A Two-Helix Minibinder for an ESX-1 Secretion-Associated Protein

The starting design was a 94-residue minibinder, two helices joined by an acidic loop, lying along the helices of an ESX-1 secretion-associated protein from Micromonospora. All structures and binding effects described here were computed, not measured.

Target sequence: MPSIHTASLRRLGEAFAEHSEQLDRDTKRVLLGLTLPSEVFPAYAATAPADYEQVRSGVEDVTVAMGKIFDTIGVALTRVAAHYEEMEEQQGSGFSYRDG

Starting binder sequence: SNYDIILADLDILKEFIRNLWNIWEKASEENDDVVEEDDDDDDEEGDHDERSDRIEIEEDDKKLDNRFDDLEDKIDKLIDPIKKHKEEEEEEEE

Folding the sequences together gives this model.
Amino acid sequence: MPSIHTASLRRLGEAFAEHSEQLDRDTKRVLLGLTLPSEVFPAYAATAPADYEQVRSGVEDVTVAMGKIFDTIGVALTRVAAHYEEMEEQQGSGFSYRDG
Amino acid sequence: SNYDIILADLDILKEFIRNLWNIWEKASEENDDVVEEDDDDDDEEGDHDERSDRIEIEEDDKKLDNRFDDLEDKIDKLIDPIKKHKEEEEEEEE
């Protein structure tokens, strides 16, 4: 059985993976719905369509970057947890940690 | 009106940024909890690719905070002129 540290690492790795998946869904649902055609903007605001899209795209880029970071952390934590589980099996002792 | 559509979408973008920032801060706190439980496992090894990903989150945190601030500023700079023109158009309808 994994130690308390190993179980915590695995649980946190799964949480980061869930954060990454949620950000990906939110990006596709919310940010794509915020796209505005240039015809919506009044003619006096010649740069506003480009400025609006730049901001919308910038928010999308940050969301994607956060998702990648969370996915990387989740994979790394899961790999570390698996490594400790392998070491615990090599010790042949599931009771090496029974205090608490 | 079209002004209302644009302003509503800009408000949604601003709220989206704030939500992202809150998620980012919460995730950073969760990562700190793991490090404290591990008693500095990553200090002594340094060369493991898997562990360096956790260490690098501090640099990304500073970059993301700057990006959040920049995006909010850009949104505010878009909102102000659009509100002015909305008010001018409403006065013409009177």

The binder's first helix laid L13, F16, L20 and W24 along a largely nonpolar strip that included target L34, Y52, V59, M66 and F70. Its second helix ran alongside, with F68, L71 and L78 covering the stretch from target M66 to D51. Below, residues belong to the binder unless assigned to the target.

The first candidate, D38N, was predicted to grip the target about as firmly as the starting design. The loop aspartate grazed target H5, and the neutral asparagine grazed target H5 and L9. Charge seemed to matter little at so light a contact, and the starting design remained the baseline.

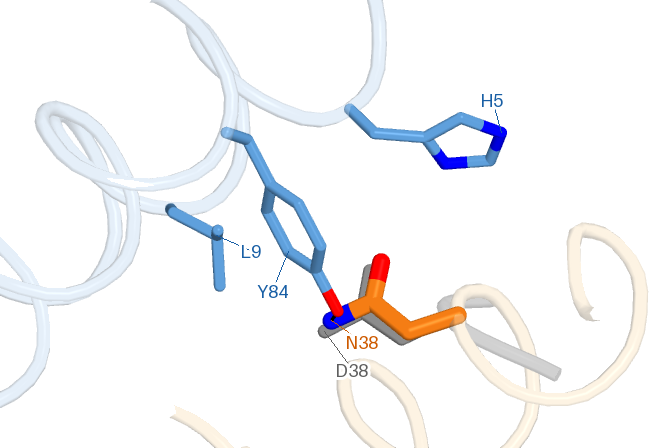
D38N near target H5, L9 and Y84, with the old side chain gray, the new one orange and target residues blue. Here and below, any dashes link polar atoms that lie close in one sampled model; the text follows the consensus of the predictions, so the two can differ.

For D9H, in the first helix, the predicted change in binding was an increase. Aspartate had touched target L34 and hydrogen-bonded to target Y52. Histidine kept both neighbors without that bond and also reached target L36, while E30 lost its hydrogen bond to target H19. A ring may have suited these nonpolar surroundings better than a carboxylate. This candidate became the baseline.

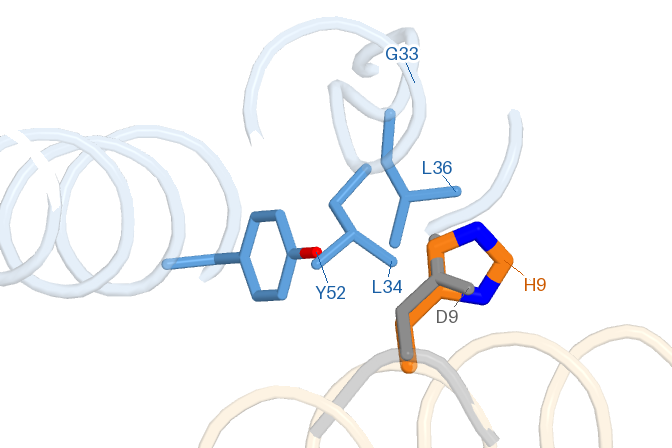
D9H with target L34, L36 and Y52.

With D42G/D60H, modelled engagement intensified. Loop position 42 made no lasting contact as either residue, and position 60, in the second helix, rested on target I69 before and after. Elsewhere, F16 picked up target T63 and N31 met target F16. The contacts did not show which replacement helped, and both were carried forward.

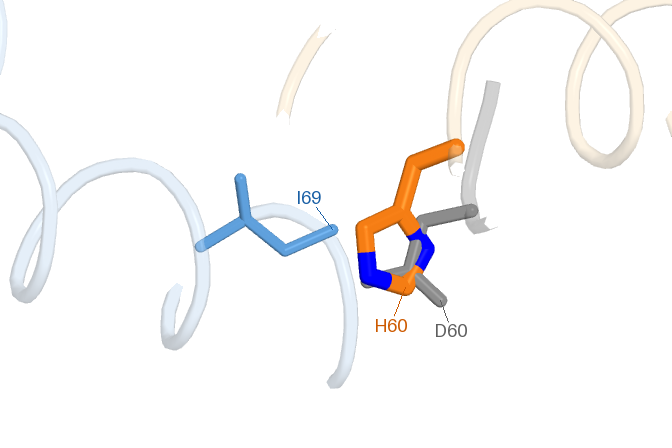
D60H beside target I69.

L71H yielded a binder predicted to grip far less firmly than the baseline. In the second helix, leucine had covered target G58, V59 and V62, whereas histidine no longer reached the last of these. In this background, a polar ring was probably a poor substitute against a nonpolar surface.

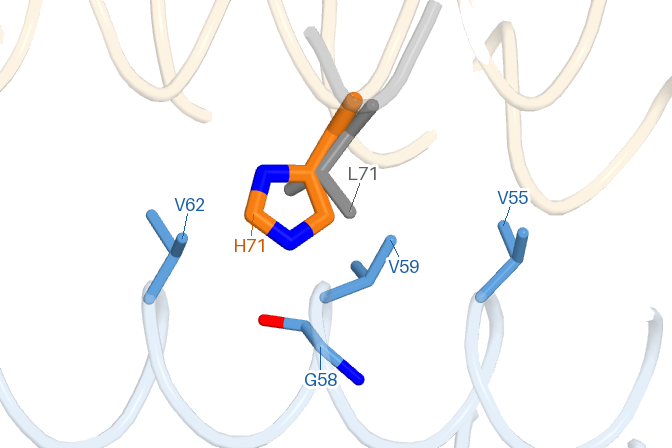
L71H with target G58, V59 and V62.

The computed effect of F16W/F68A/L78S was a large decrease in binding. Tryptophan retained most of the phenylalanine's neighbors and hydrogen-bonded to target T63. On the second helix, however, alanine gave up target V62 and M66, and serine gave up target D51. The shortened side chains were plausible causes, although this candidate could not separate them.

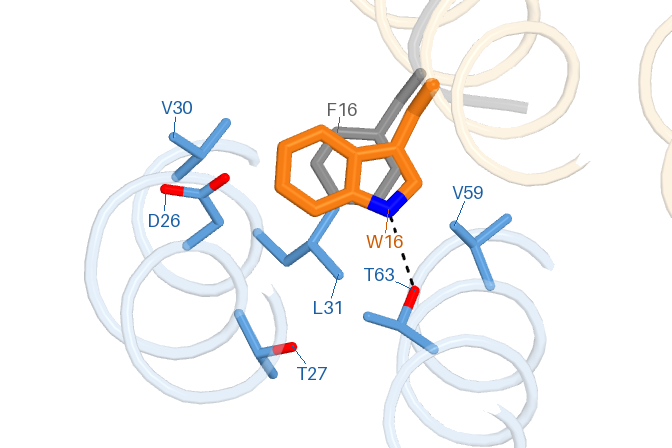
F16W among target D26, V30, L31, V59 and T63.

The A27G/P81Y variant's predicted engagement faded. In the first helix, alanine had nestled against target F16 and F70, which glycine only brushed, and N31 also lost target F16. Tyrosine found a new contact with target A45. Losing a methyl group and loosening the helix may have outweighed that addition.

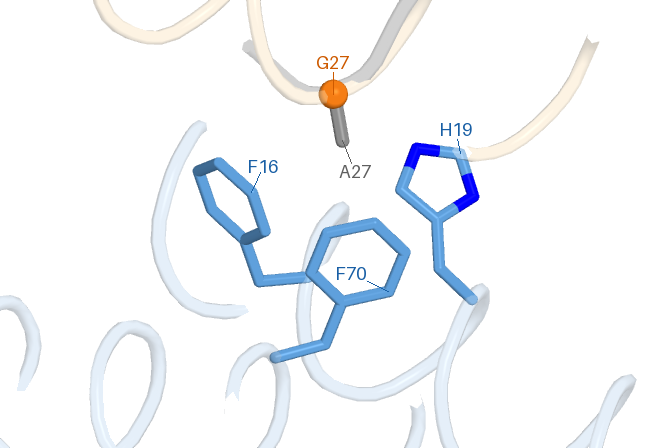
A27G facing target F16, H19 and F70.

E30Q/D49T/L71H gave a much weaker predicted grip. Glutamine touched target L12 and hydrogen-bonded to target H19, and threonine reached target V80. Histidine bonded to the backbone of target G58 but again lost target V62. The outcome resembled that of L71H alone, suggesting that the added contacts did not compensate.

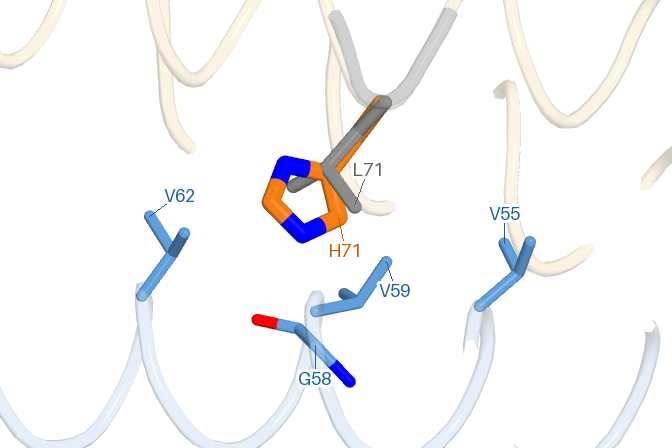
L71H beside target V55, G58, V59 and V62.

For H9N/A27V/E30L, computed binding decreased. Asparagine kept the histidine's neighbors and added hydrogen bonds to target Y52 and the backbone of target L34. Valine stayed against target F16 and F70, and leucine joined it on the former. Meanwhile, binder F16 traded target D26, V30 and T63 for target T27, so the first helix may have settled less favorably.

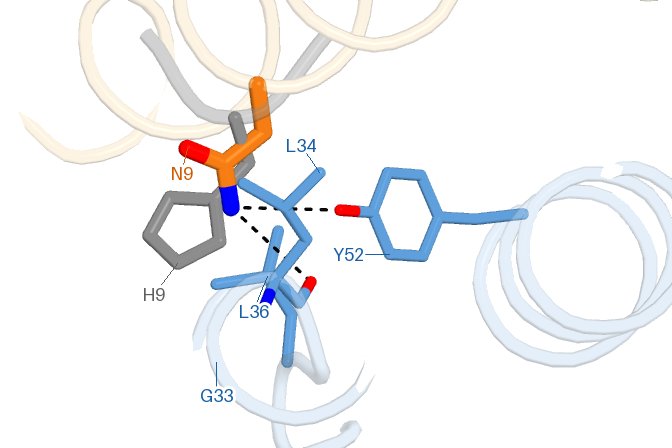
H9N with target L34, L36 and Y52.

Modelled engagement fell sharply with F16N/H60Y. Phenylalanine had spanned target D26, V30, L31, V59 and T63, whereas asparagine merely skimmed target L23. Tyrosine added target I73, but N2 lost its hydrogen bond to target V40 and L20 left target T63. A small polar group in a mostly hydrophobic site seemed the likelier cause.

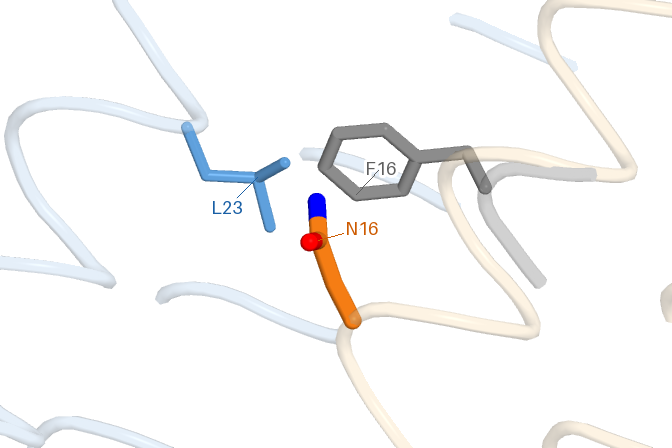
F16N near target L23, with the old binder laid onto the new pose.

L78S alone produced a binder expected to hold far less firmly. Leucine had leaned on target D51, serine made no lasting contact, and distant N31 slipped from target F16. This replacement could by itself have accounted for the earlier loss with F16W/F68A/L78S, perhaps because this end of the second helix needed nonpolar bulk.

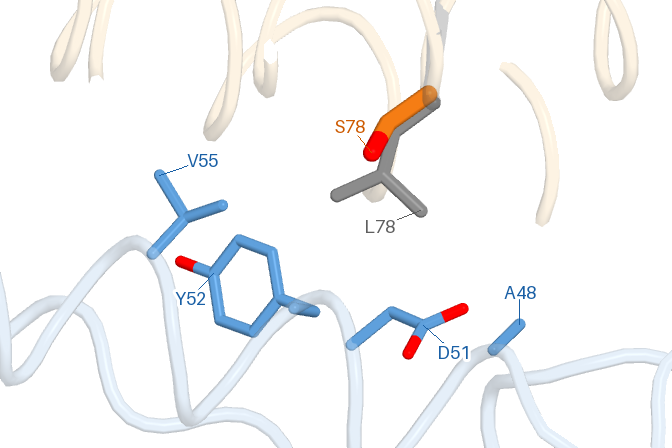
L78S with target D51, Y52 and V55.

For F16V/L71H/H85A, the predicted change in binding was essentially none. Valine retained only target L31, histidine bonded to the backbone of target G58 while losing target V62, and alanine scarcely reached target Y44. The contacts did not explain this tolerance, given the large cost of L71H alone. That cost apparently depended on the surrounding sequence. The baseline was kept.

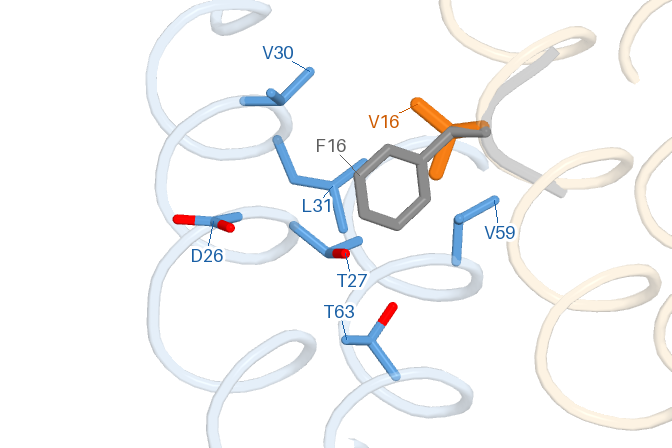
F16V among target V30, L31, V59 and T63.

The D49T variant's computed engagement remained about steady. Early in the second helix, aspartate had made no lasting contact, while threonine settled against target A76 and V80. The added surface was perhaps too small to matter, and the replacement was not retained.

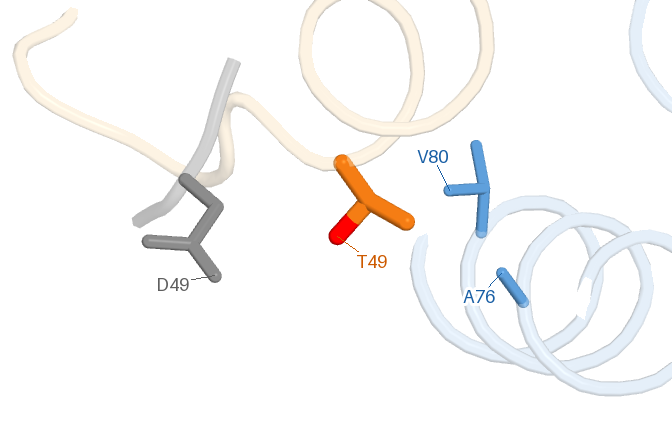
D49T near target A76 and V80, with the old binder laid onto the new pose.

L78R gave a far looser predicted grip. Arginine stayed against target D51 and formed a salt bridge with it, while E30 gained target L12 and N31 lost target F16. Since serine had also fared badly, the site seemed to favor leucine's hydrophobic character. A salt bridge does not always repay the cost of stripping water from charged groups.

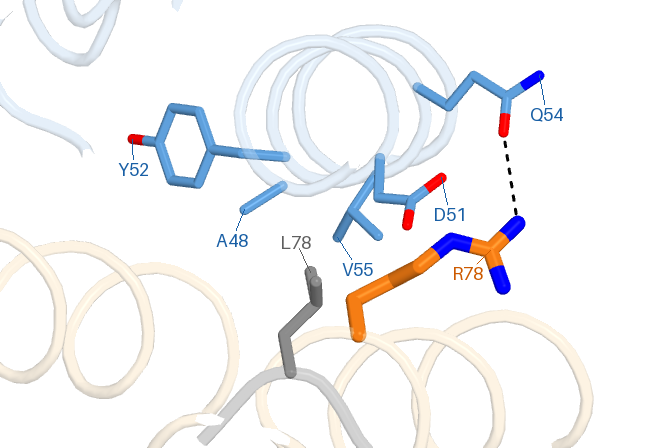
L78R with target D51, Y52 and V55.

The modelled effect of E30L/H60F was a decrease in binding. Leucine rested on target L12, which glutamate had only grazed, and phenylalanine spread from target I69 onto target A65 and M66. However, F68 lost target M66 and N31 lost target F16. The new side chains may have displaced useful packing by their neighbors.

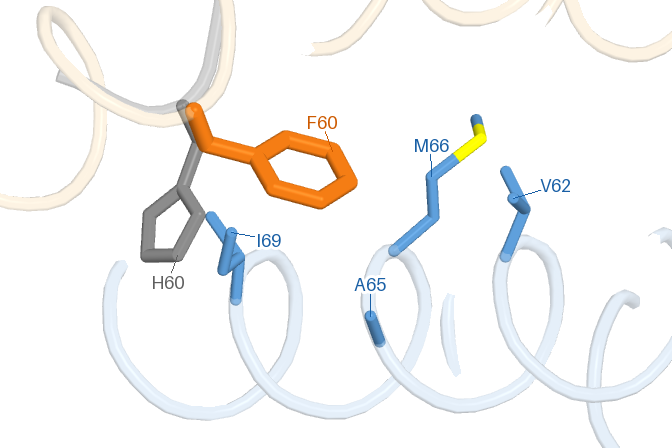
H60F against target A65, M66 and I69.

Predicted engagement weakened with W24F/D53E. Tryptophan had bridged target M66, I69 and F70, and the smaller ring fell short of the isoleucine. In the second helix, glutamate met target A76 where aspartate had brushed target I73 and L77, and F68 lost target M66. Either reduced aromatic coverage or a longer acid on nonpolar surface could have been responsible.

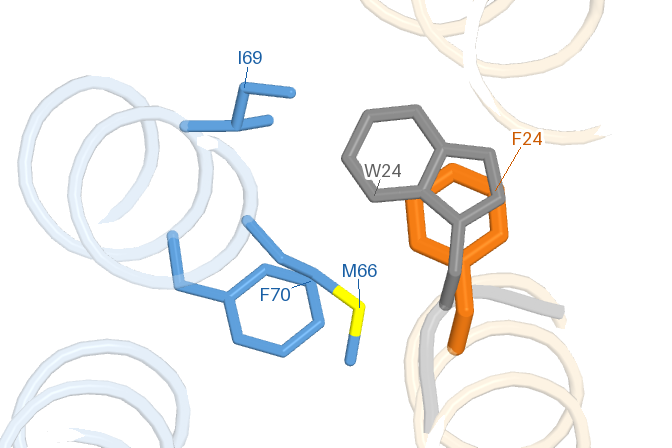
W24F with target M66, I69 and F70.

L13I/D38N/E89H yielded a binder expected to hold about as firmly as the baseline. Isoleucine kept target Y52 and R56 but lost target L34 and V59. Position 38 hydrogen-bonded to target H5 in both forms, and position 89 stayed clear of the interface. The thinner packing appeared tolerable, but none of these replacements was adopted.

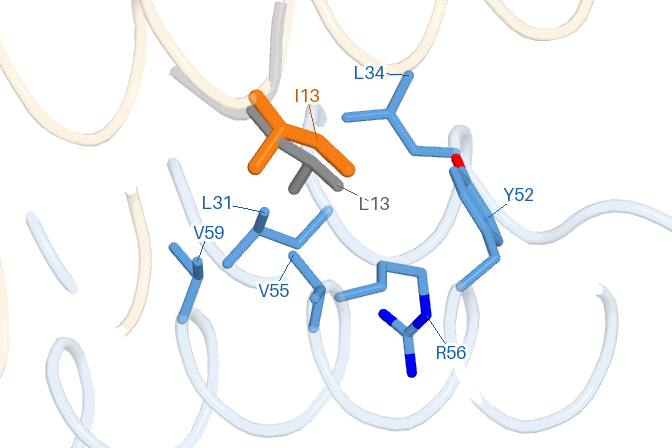
L13I among target L34, Y52, R56 and V59.

For A27Y/F68V, the computed change was a large decrease. Tyrosine kept target F16 and F70 and hydrogen-bonded to target H19, but valine lost target M66 and hardly reached target V62. I17 and N31 also lost contacts. Crowding at position 27, a gap at position 68, or both may have unsettled the fit.

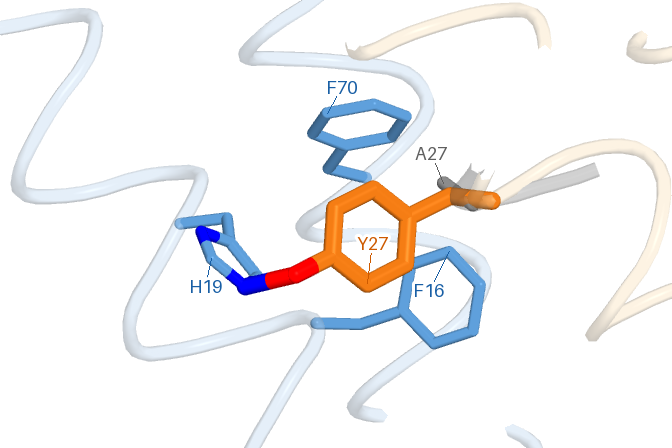
A27Y facing target F16, H19 and F70.

The D43E/G46L/D53A variant's predicted engagement strengthened. At the start of the second helix, leucine lay against target H83, Y84 and M87, where glycine had made no lasting contact. The loop glutamate also reached target M87, alanine settled on target L77, and E50 gained a hydrogen bond to target Y84. Broader nonpolar coverage probably helped, although no replacement was isolated. All three entered the baseline.

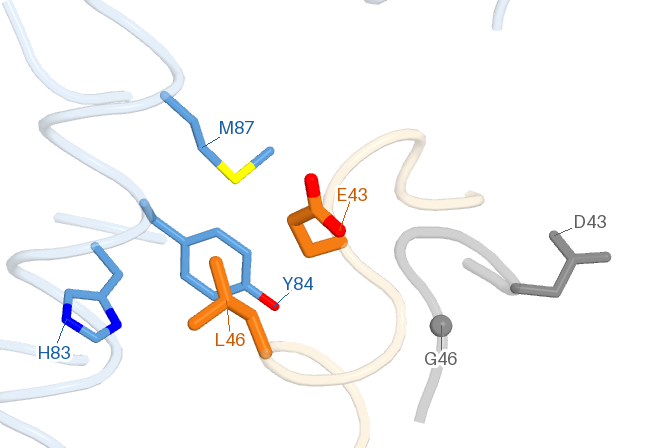
G46L and D43E near target H83, Y84 and M87, with the old binder laid onto the new pose.

A27G/L71H/K77A was predicted to grip far less firmly than this new baseline. Glycine lost target F70 and only grazed target F16. Histidine kept target G58 and V59, bonding to the former's backbone, and position 77 remained out of contact. L46 and A53 gained neighbors, but E50 lost its bond to target Y84. The decline echoed earlier losses with A27G/P81Y and with L71H alone.

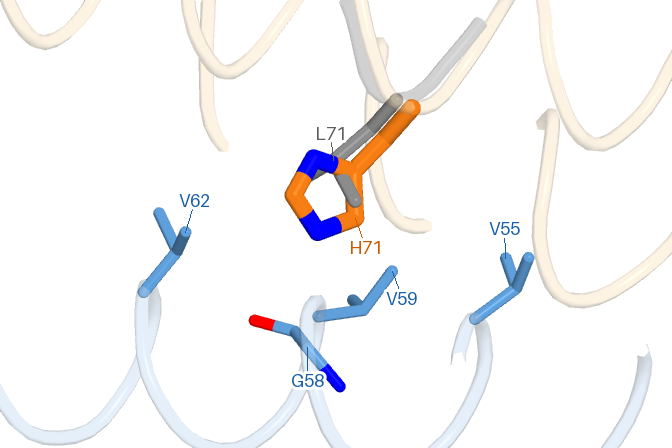
L71H against target V55, G58, V59 and V62.

The best design overall carried D9H/D42G/D43E/G46L/D53A/D60H. It was predicted to bind far better than the starting design, with a confidently modelled interface.

Final binder sequence: SNYDIILAHLDILKEFIRNLWNIWEKASEENDDVVEEDDDDGEEELDHDERSARIEIEEHDKKLDNRFDDLEDKIDKLIDPIKKHKEEEEEEEE

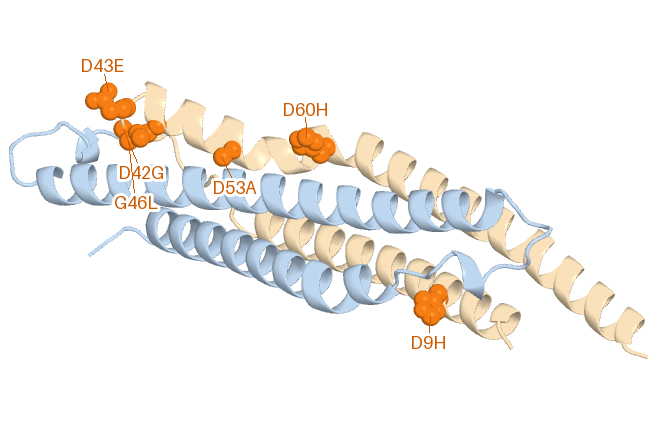
The final complex, with the target pale blue, the binder pale orange and side chains that differ from the start as orange spheres.

Taken together, the predictions favored a long hydrophobic face running across both binder helices. The clearest preference was for leucine at position 78, beside target D51 and Y52. Leucine was also favored at 71, over target G58 and V59, although one combination tolerated histidine. Histidine was preferred to aspartate at 9, near target L34, L36 and Y52.

Evidence from combined replacements was less direct. It pointed to large aromatics at 24 and 68 around target M66, a compact alanine at 27 against target F16 and F70, and a nonpolar residue at binder position 16, where valine sufficed in one setting. The predictions also favored G42 together with H60, and L46 together with E43 and A53, the latter group covering target L77, H83, Y84 and M87.

The changes to avoid, by these predictions, were generally those that put polar groups into hydrophobic positions, trimmed the aromatics around target M66, or added bulk at a neighbor's expense. Extra hydrogen bonds and a salt bridge repeatedly appeared in candidates with weaker predicted binding, so they offered no dependable substitute for well-fitted nonpolar side chains.